Substitutions in a nanobody against a bacterial DUF2442 protein

The target is a bacterial DUF2442 domain-containing protein, or possibly one domain of it: MIEIISAKQISEYKIEIIFNDKTKGIVDLKNTIFTDSRNIFKELKDPNKFKKFKIEFDTLSWENGLDLAPEFLYDLLVNSDKSIKIK

The starting nanobody is: QVQLQESGGGLVQAGGSLRLSCAASGSTSSIRYMGWYRQAPGKEREFVAGISSSGRLNYADSVKGRFTISRDNDTVYLQMNSLKPEDTAVYYCAARVSRPLLNPLSSRYWGQGTQVTVSS

This is the structural model for those sequences.
Amino acid sequence: MIEIISAKQISEYKIEIIFNDKTKGIVDLKNTIFTDSRNIFKELKDPNKFKKFKIEFDTLSWENGLDLAPEFLYDLLVNSDKSIKIK
Amino acid sequence: QVQLQESGGGLVQAGGSLRLSCAASGSTSSIRYMGWYRQAPGKEREFVAGISSSGRLNYADSVKGRFTISRDNDTVYLQMNSLKPEDTAVYYCAARVSRPLLNPLSSRYWGQGTQVTVSS
């Protein structure tokens, strides 16, 4: 099972994530946030709200109730070809 | 669909112990994380403890060393020792289930809550 170990904001809408399989990389969430029409995503277009994320229940979570599944984030990172394995 | 049923709440004196249980039913093979939140009157709901499907444990700092989360199949337990009046709250079981890989949202399910009251 893929699980989120740590998450650190690197820039606006980009978060560096380490997964439990030691995969590490920067996940770019701009398209995720800006292309979804649901209000819960639209609210996170505000960078001040986006930066208030945390790891909760093994999801990337925000105060407005949005949470992003680790499986989705992992797939997004791996398909971007920007990940590395750490020791 | 997942249903969560808490049990084990009650009244206990400070320094005492309680064991909470949360039994999951329904589509339980999709559960990826189970845990406990609590909410005291006039306060925001806060994370207490959680256990992932791989067995990784997480605890709030306020309960570390006093509370132990464990899992047996689709039932999660919270052993609460050295209870303090500050632990008085409604305790909610929660579960996160998997979603298809292309769905950016996860799903959480909540129990109805069980009252824990710690008297001095």
């Amino acid at each position: 099972m893929i699980e989120i170990i740590s998450a650190k904001q690197i820039s606006e809408y980009k978060i560096e994530i380490i997964f439990n399989d030691k995969t590490k990389g920067i996940v770019d969430l701009k398209n995720t946030i800006f292309t979804d029409s649901r209000n819960i995503f639209k609210e996170l277009k505000d960078p001040n709200k986006f930066k208030k994320f945390k790891i909760e229940f093994d999801t990337l979570s925000w105060e407005n109730g949005l949470d992003l599944a680790p499986e989705f984030l992992y797939d997004l990172l791996v398909n971007s070809d920007k990940s590395i394995k750490i020791k | 669909q997942v249903q969560l049923q808490e049990s084990g709440g009650g009244l206990v004196q400070a320094g005492g112990s309680l064991r909470l249980s949360c039994a999951a039913s329904g589509s339980t093979s999709s559960i990826r994380y189970m845990g406990w939140y609590r909410q005291a009157p006039g306060k925001e709901r806060e994370f207490v403890a959680g256990i992932s499907s791989s067995g990784r444990l997480n605890y709030a700092d306020s309960v570390k060393g006093r509370f132990t989360i464990s899992r047996d199949n689709d039932t999660v337990y919270l052993q609460m020792n050295s209870l303090k009046p500050e632990d008085t709250a409604v305790y909610y079981c929660a579960a996160r289930v998997s979603r298809p890989l292309l769905n950016p949202l996860s799903s959480r399910y909540w129990g109805q809550g069980t009252q824990v009251t710690v008297s001095s």

Numbering runs sequentially along each chain, not by an antibody scheme. The target site includes an acidic stretch (E56, D58, D67) around F57, the N-terminal M1 and E3, and a patch formed by R38, F41 and F72. The nanobody's CDR2 meets the N-terminus, its CDR1 and framework cover F57, and its CDR3 reaches from there to the patch.

Every structure here is computed, and every binding outcome is inferred from those structures without measurement. Each trial makes substitutions in the parent, the best nanobody so far.

What do S53P in CDR2 and N103D in CDR3 do?

Prediction: The pair boosts binding and becomes the parent. Proline keeps the contact with target M1 and adds E3. N103 only grazes target F72, whereas aspartate forms a salt bridge with target R38. That pairing plausibly helps, although binder R99 now sits near the like-charged R38 and a few CDR3 contacts disappear.

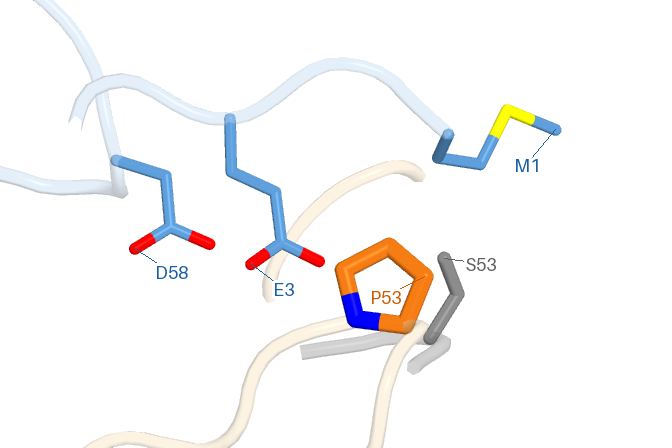
S53P near target M1, E3 and D58, with the old side chain gray, the new one orange and target residues blue. In every panel, a dashed line is a polar contact in that particular model; only those that persist from model to model count as bonds in the text.

How does S52A in CDR2 fare with S106H in CDR3?

Prediction: Binding diminishes sharply, and no reliable complex emerges. In the parent, S52 hydrogen-bonds to target E3, which alanine's side chain cannot do, and S106 pairs backbone to backbone with target D67. The trial cannot separate the substitutions.

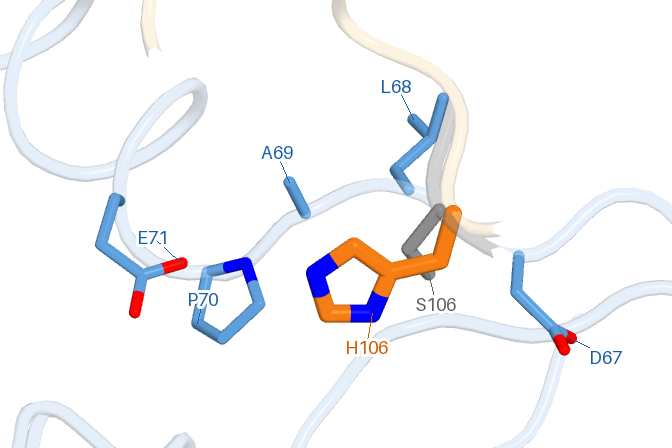
S106H beside target residues D67 to E71.

What about Y33F in CDR1 with R56H in CDR2?

Prediction: This design comes out behind. Phenylalanine still rests against target F57 but loses tyrosine's contact with D58. Histidine, shorter and mostly neutral, gives up arginine's salt bridges to target E3 and D58, a likely cost on an acidic surface.

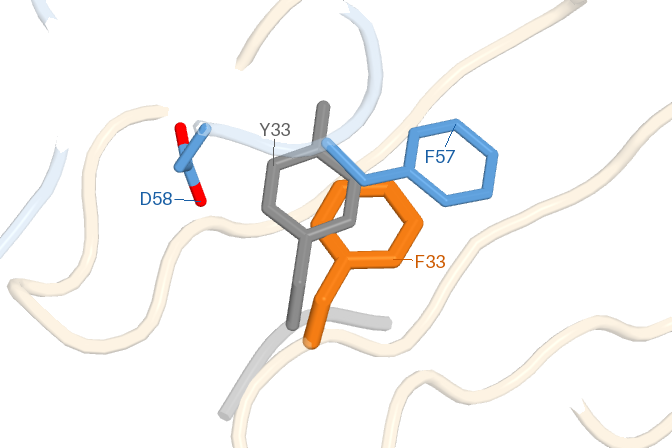
Y33F with target F57 and D58.

What follows from P53I and, in CDR3, R108N?

Prediction: The pair falls far behind, with no dependable placement on the target. The parent's R108 bridges target E56 and D67 and lies against F57. Asparagine lacks the charge and reach for that, while isoleucine adds branched bulk beside target M1. Either could matter.

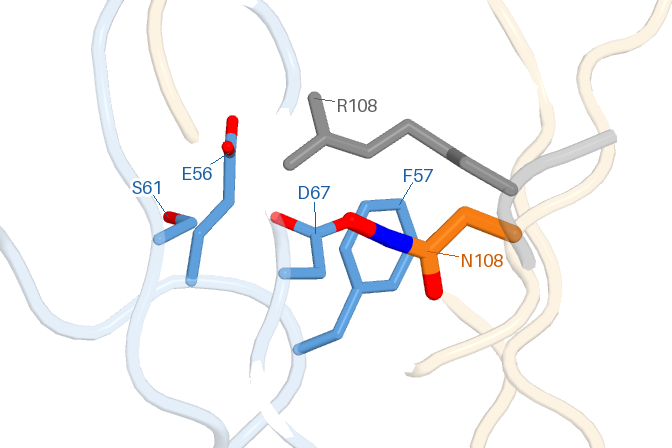
R108N among target E56, F57, S61 and D67.

How do the CDR3 substitutions R96Q and R99Y compare with the parent?

Prediction: They diminish binding. Tyrosine removes the positive charge near target R38 but finds no lasting contact. Glutamine still touches target F57 and T59, yet loses arginine's hydrogen bond to the F57 backbone and its contact with P70. Those losses may outweigh any relief from repulsion.

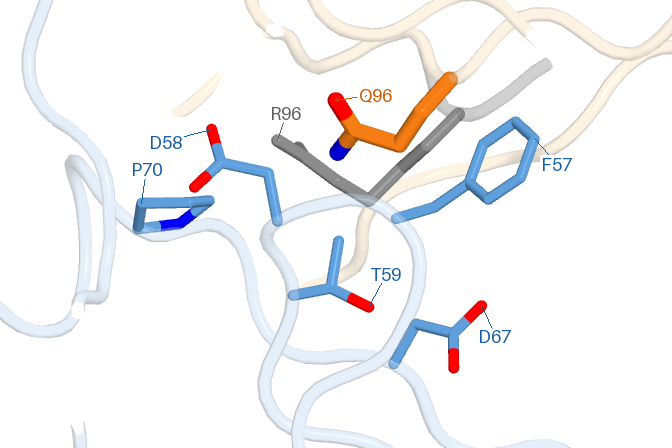
R96Q with target F57, D58, T59, D67 and P70.

What happens with L102F and L105F in CDR3?

Prediction: The design comes out behind. L102 lies against target E71 and D75, whereas phenylalanine only brushes F72. F105 retains target R38 and F41 and adds I40 and L66, so a wider hydrophobic footprint does not guarantee a better design.

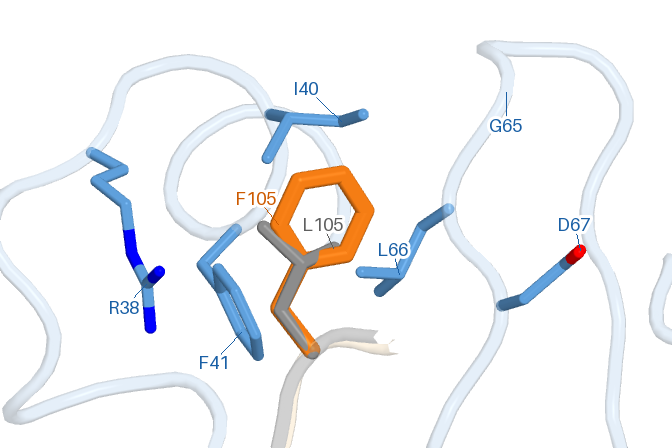
L105F near target R38, I40, F41 and L66.

What is the effect of S52T with P104G in CDR3?

Prediction: Binding is about unchanged, and the parent stays. Threonine preserves the hydrogen bond to target E3. Glycine loses proline's contacts with target T32, F41 and F72 but keeps the backbone bond to A69. Binder R96 also takes over R56's salt bridge to target D58, so gains and losses may cancel.

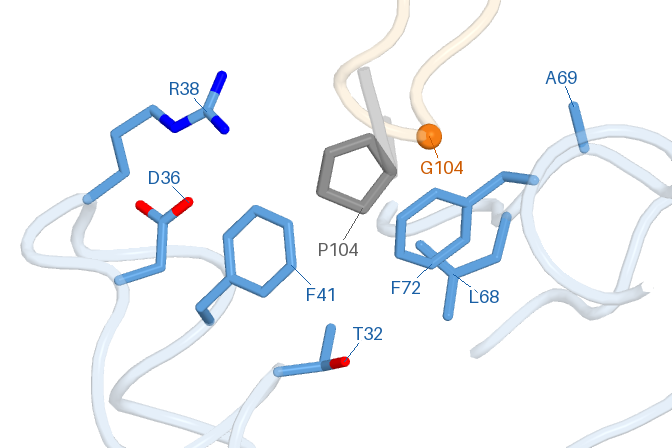
P104G with target T32, F41, A69 and F72.

And S54V in CDR2 together with R96Q?

Prediction: Binding drops steeply, leaving no trustworthy bound structure. The parent's S54 hydrogen-bonds to target E3 through both backbone and side chain, and valine has no hydroxyl. R96Q does less harm alongside R99Y, which points to S54V as an added cost without proving it.

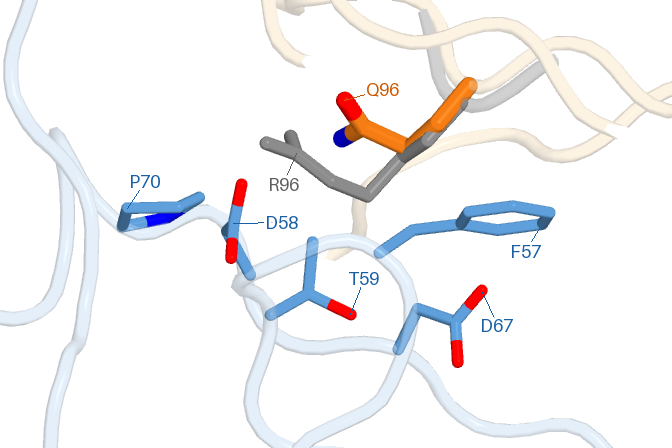
R96Q beside target F57, T59 and P70.

Where does R32Y in CDR1 lead when paired with S106G?

Prediction: It leads far behind the parent, with no settled binding mode. R32 touches target M1 and forms a salt bridge with E71, which tyrosine cannot reproduce. Glycine may loosen the backbone where S106 meets target D67 and A69.

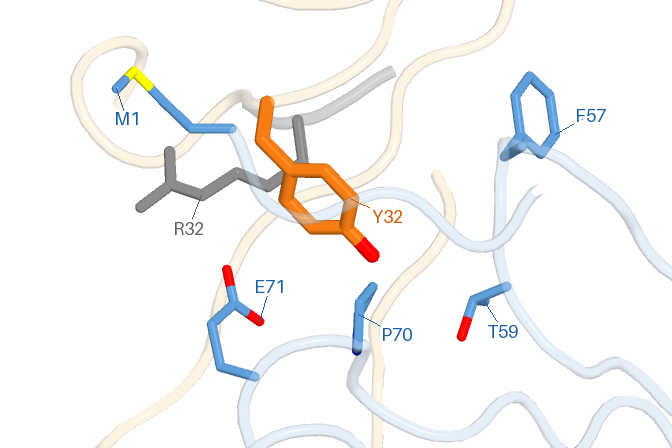
R32Y near target M1, P70 and E71.

What does L102G do alone?

Prediction: It boosts binding and is carried forward. Leucine's contacts with target E71 and D75 vanish, and glycine merely skims F72. Contacts do not explain the gain. Perhaps a greasy side chain suits those carboxylates poorly, or glycine lets CDR3 turn more easily.

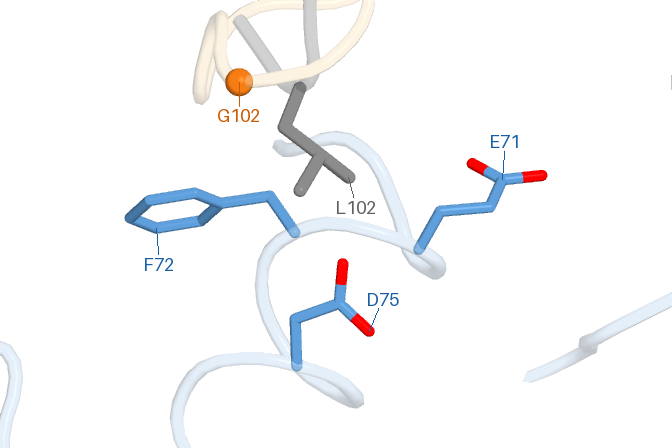
L102G with target E71, F72 and D75.

How about P53N with A95G in CDR3?

Prediction: The pair comes out behind. Proline sits against target M1 and E3, while asparagine hardly reaches them. Position 95 is marginal to target F57 before and after, so any effect of glycine may come through loop flexibility.

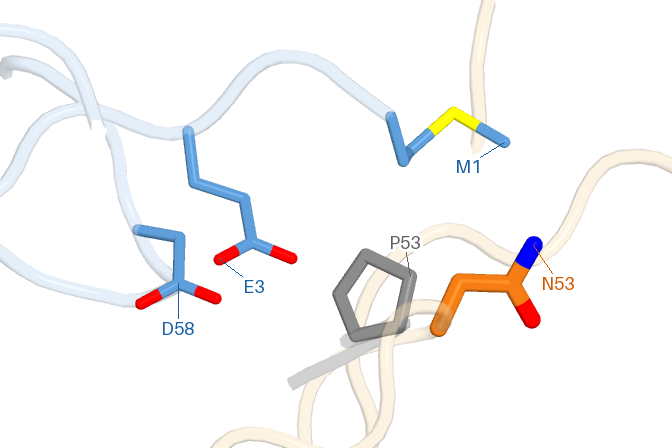
P53N with target M1, E3 and D58.

What comes of P53R and S106A?

Prediction: Binding diminishes greatly. Alanine keeps the backbone bond to target D67 and the contact with A69. Arginine touches target M1 but not E3, despite their opposite charges, and binder S54 loses its backbone bond to E3. A disturbed CDR2 is one possible cause.

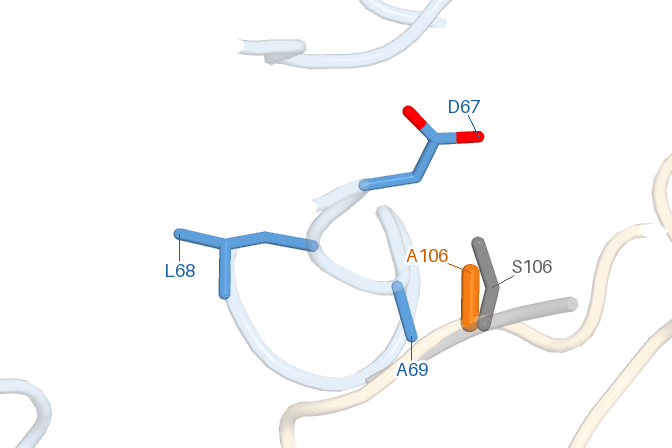
S106A beside target D67, L68 and A69.

How does L105M fare with S106H?

Prediction: The design comes out ahead and becomes the parent. Flexible methionine keeps target R38, F41 and L66 and adds I40. Histidine keeps the backbone pairing with target D67 and gains a hydrogen bond to E71, as binder R32 loses its salt bridge there. Since histidine is tolerated here, S52A looks the likelier cause of their earlier joint setback, though the parent differs.

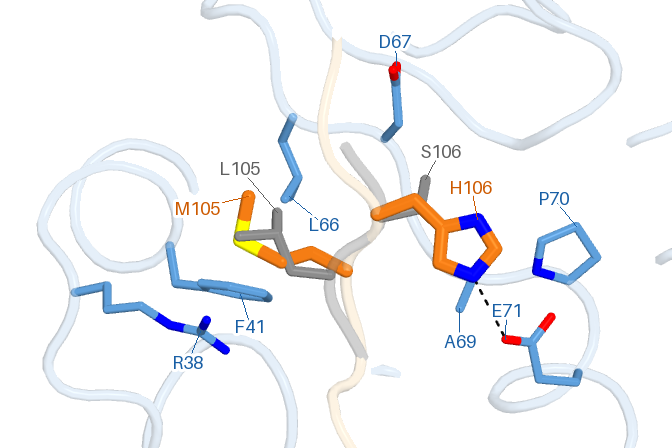
L105M and S106H with target R38, F41, L66, D67, A69 and E71.

What about G102A with D103N?

Prediction: Binding falls sharply, and the nanobody finds no convincing position. Asparagine removes the charge behind D103's salt bridge to target R38. G102 has no stable target contact, but alanine could restrict the loop. Both explanations remain open.

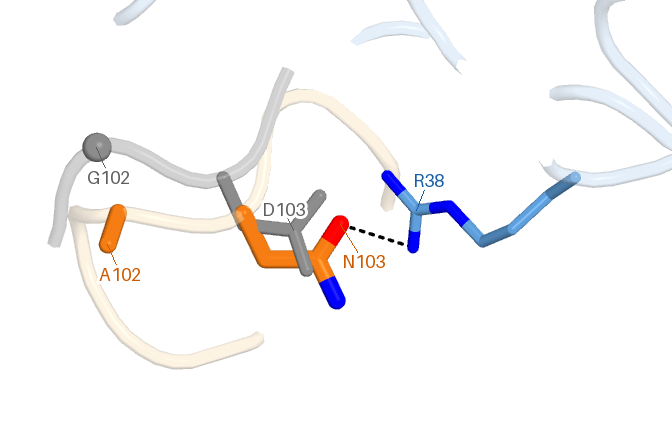
D103N and G102A with target R38.

What do S52P and N58F, both in CDR2, bring?

Prediction: They diminish binding. Phenylalanine reaches target F57, where asparagine only skirts target D58. However, proline loses serine's hydrogen bond to target E3, and binder R56 lets go of target D58. The aromatic contact apparently fails to repay those polar losses.

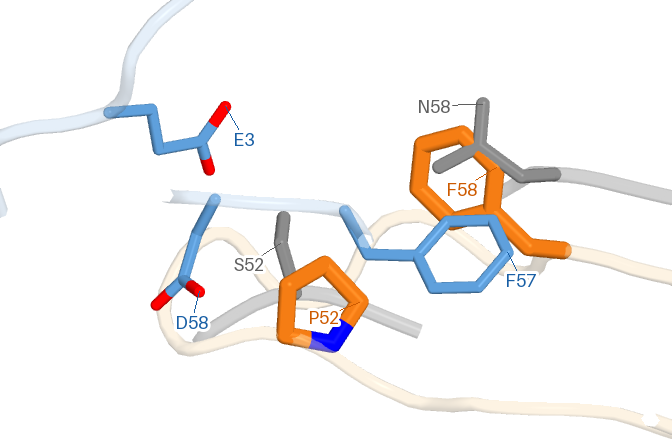
S52P and N58F near target E3, F57 and D58.

How does R32Q combine with R108N?

Prediction: The result is far behind, without a credible docked arrangement. In this parent R32 contacts only target M1, while R108 still bridges target E56 and D67. Asparagine at 108 has now accompanied a large loss with different partners, making it the stronger suspect.

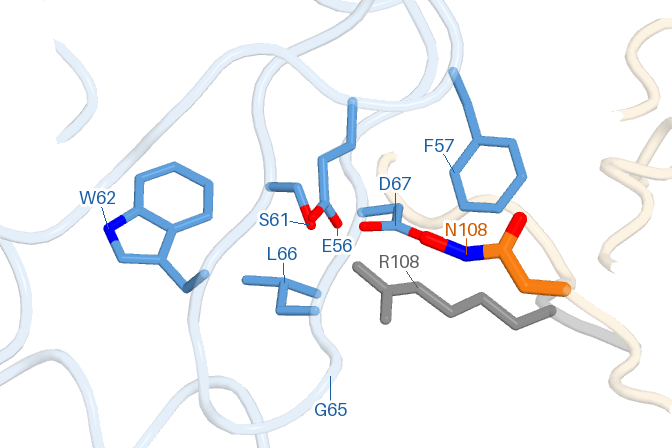
R108N with target E56, F57, G65 and D67.

What changes with P53A and P104T?

Prediction: Binding gets a boost, and both substitutions are kept. Alanine preserves the contact with target M1. Threonine gives up target F41 but retains F72 and the backbone bond to A69, and it adds a hydrogen bond to R38. That bond is a plausible source of the gain, though neither substitution is tested alone.

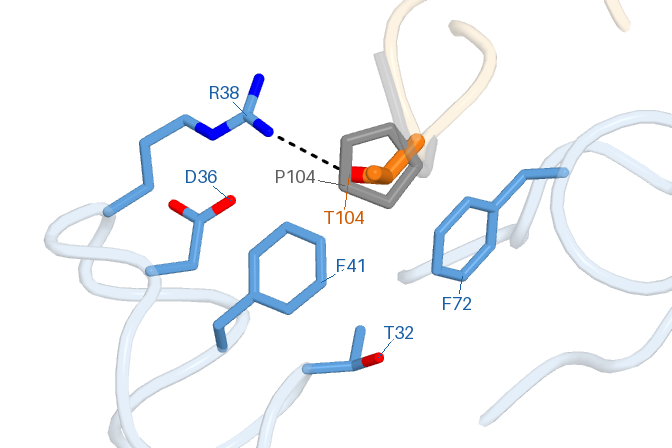
P104T among target T32, D36, R38, F41 and F72.

What is the outcome of R56S with R108L?

Prediction: Binding diminishes by a wide margin. Serine loses the salt bridges to target E3 and D58. Leucine still touches target F57 but cannot pair with E56 or D67, suggesting that hydrophobic contact is no replacement for charge here.

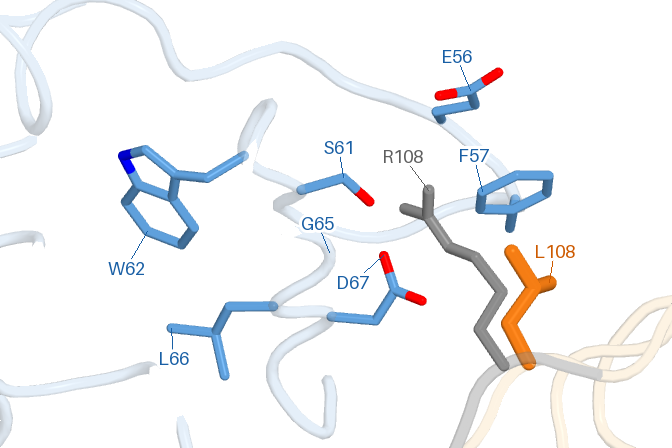
R108L with target E56, F57, G65 and D67.

The best design carries S53A, L102G, N103D, P104T, L105M and S106H. It comes out far ahead of the start in the prediction, with a confidently modelled interface: QVQLQESGGGLVQAGGSLRLSCAASGSTSSIRYMGWYRQAPGKEREFVAGISASGRLNYADSVKGRFTISRDNDTVYLQMNSLKPEDTAVYYCAARVSRPLGDTMHSRYWGQGTQVTVSS

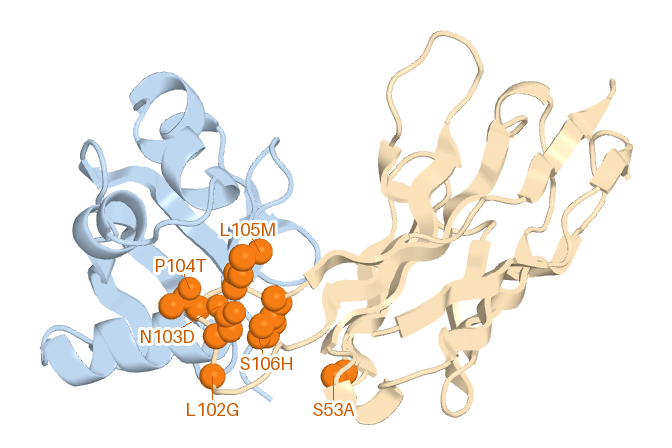
The final complex, with the target pale blue, the binder pale orange and side chains that differ from the start as orange spheres.

The predictions favor a binder that answers this target's acidic surface with long, positive side chains: R108 for target E56 and D67, and R56 for target E3 and D58. Binder R96 bonds to the backbone of target F57, whose ring is surrounded by binder Y33, Y37, A94 and W110. Every design replacing one of these arginines falls behind, although always with a second substitution present.

At the target's N-terminus, the predictions favor small hydroxyl side chains at binder 52 and 54 to hold E3, and compact alanine or proline at 53 beside M1. Around target R38, they favor aspartate at binder 103, threonine at 104 and methionine at 105, which also reaches the hydrophobic I40, F41 and L66. Histidine at 106 suits target E71, while the loop's backbone pairs with target D67 and A69. Glycine at 102 is the only gain isolated by a single substitution.

The changes to avoid, as modelled, are neutralizing the salt-bridging residues at binder 56, 103 and 108, removing the hydroxyls facing target E3, and adding bulk at binder 53 or 102.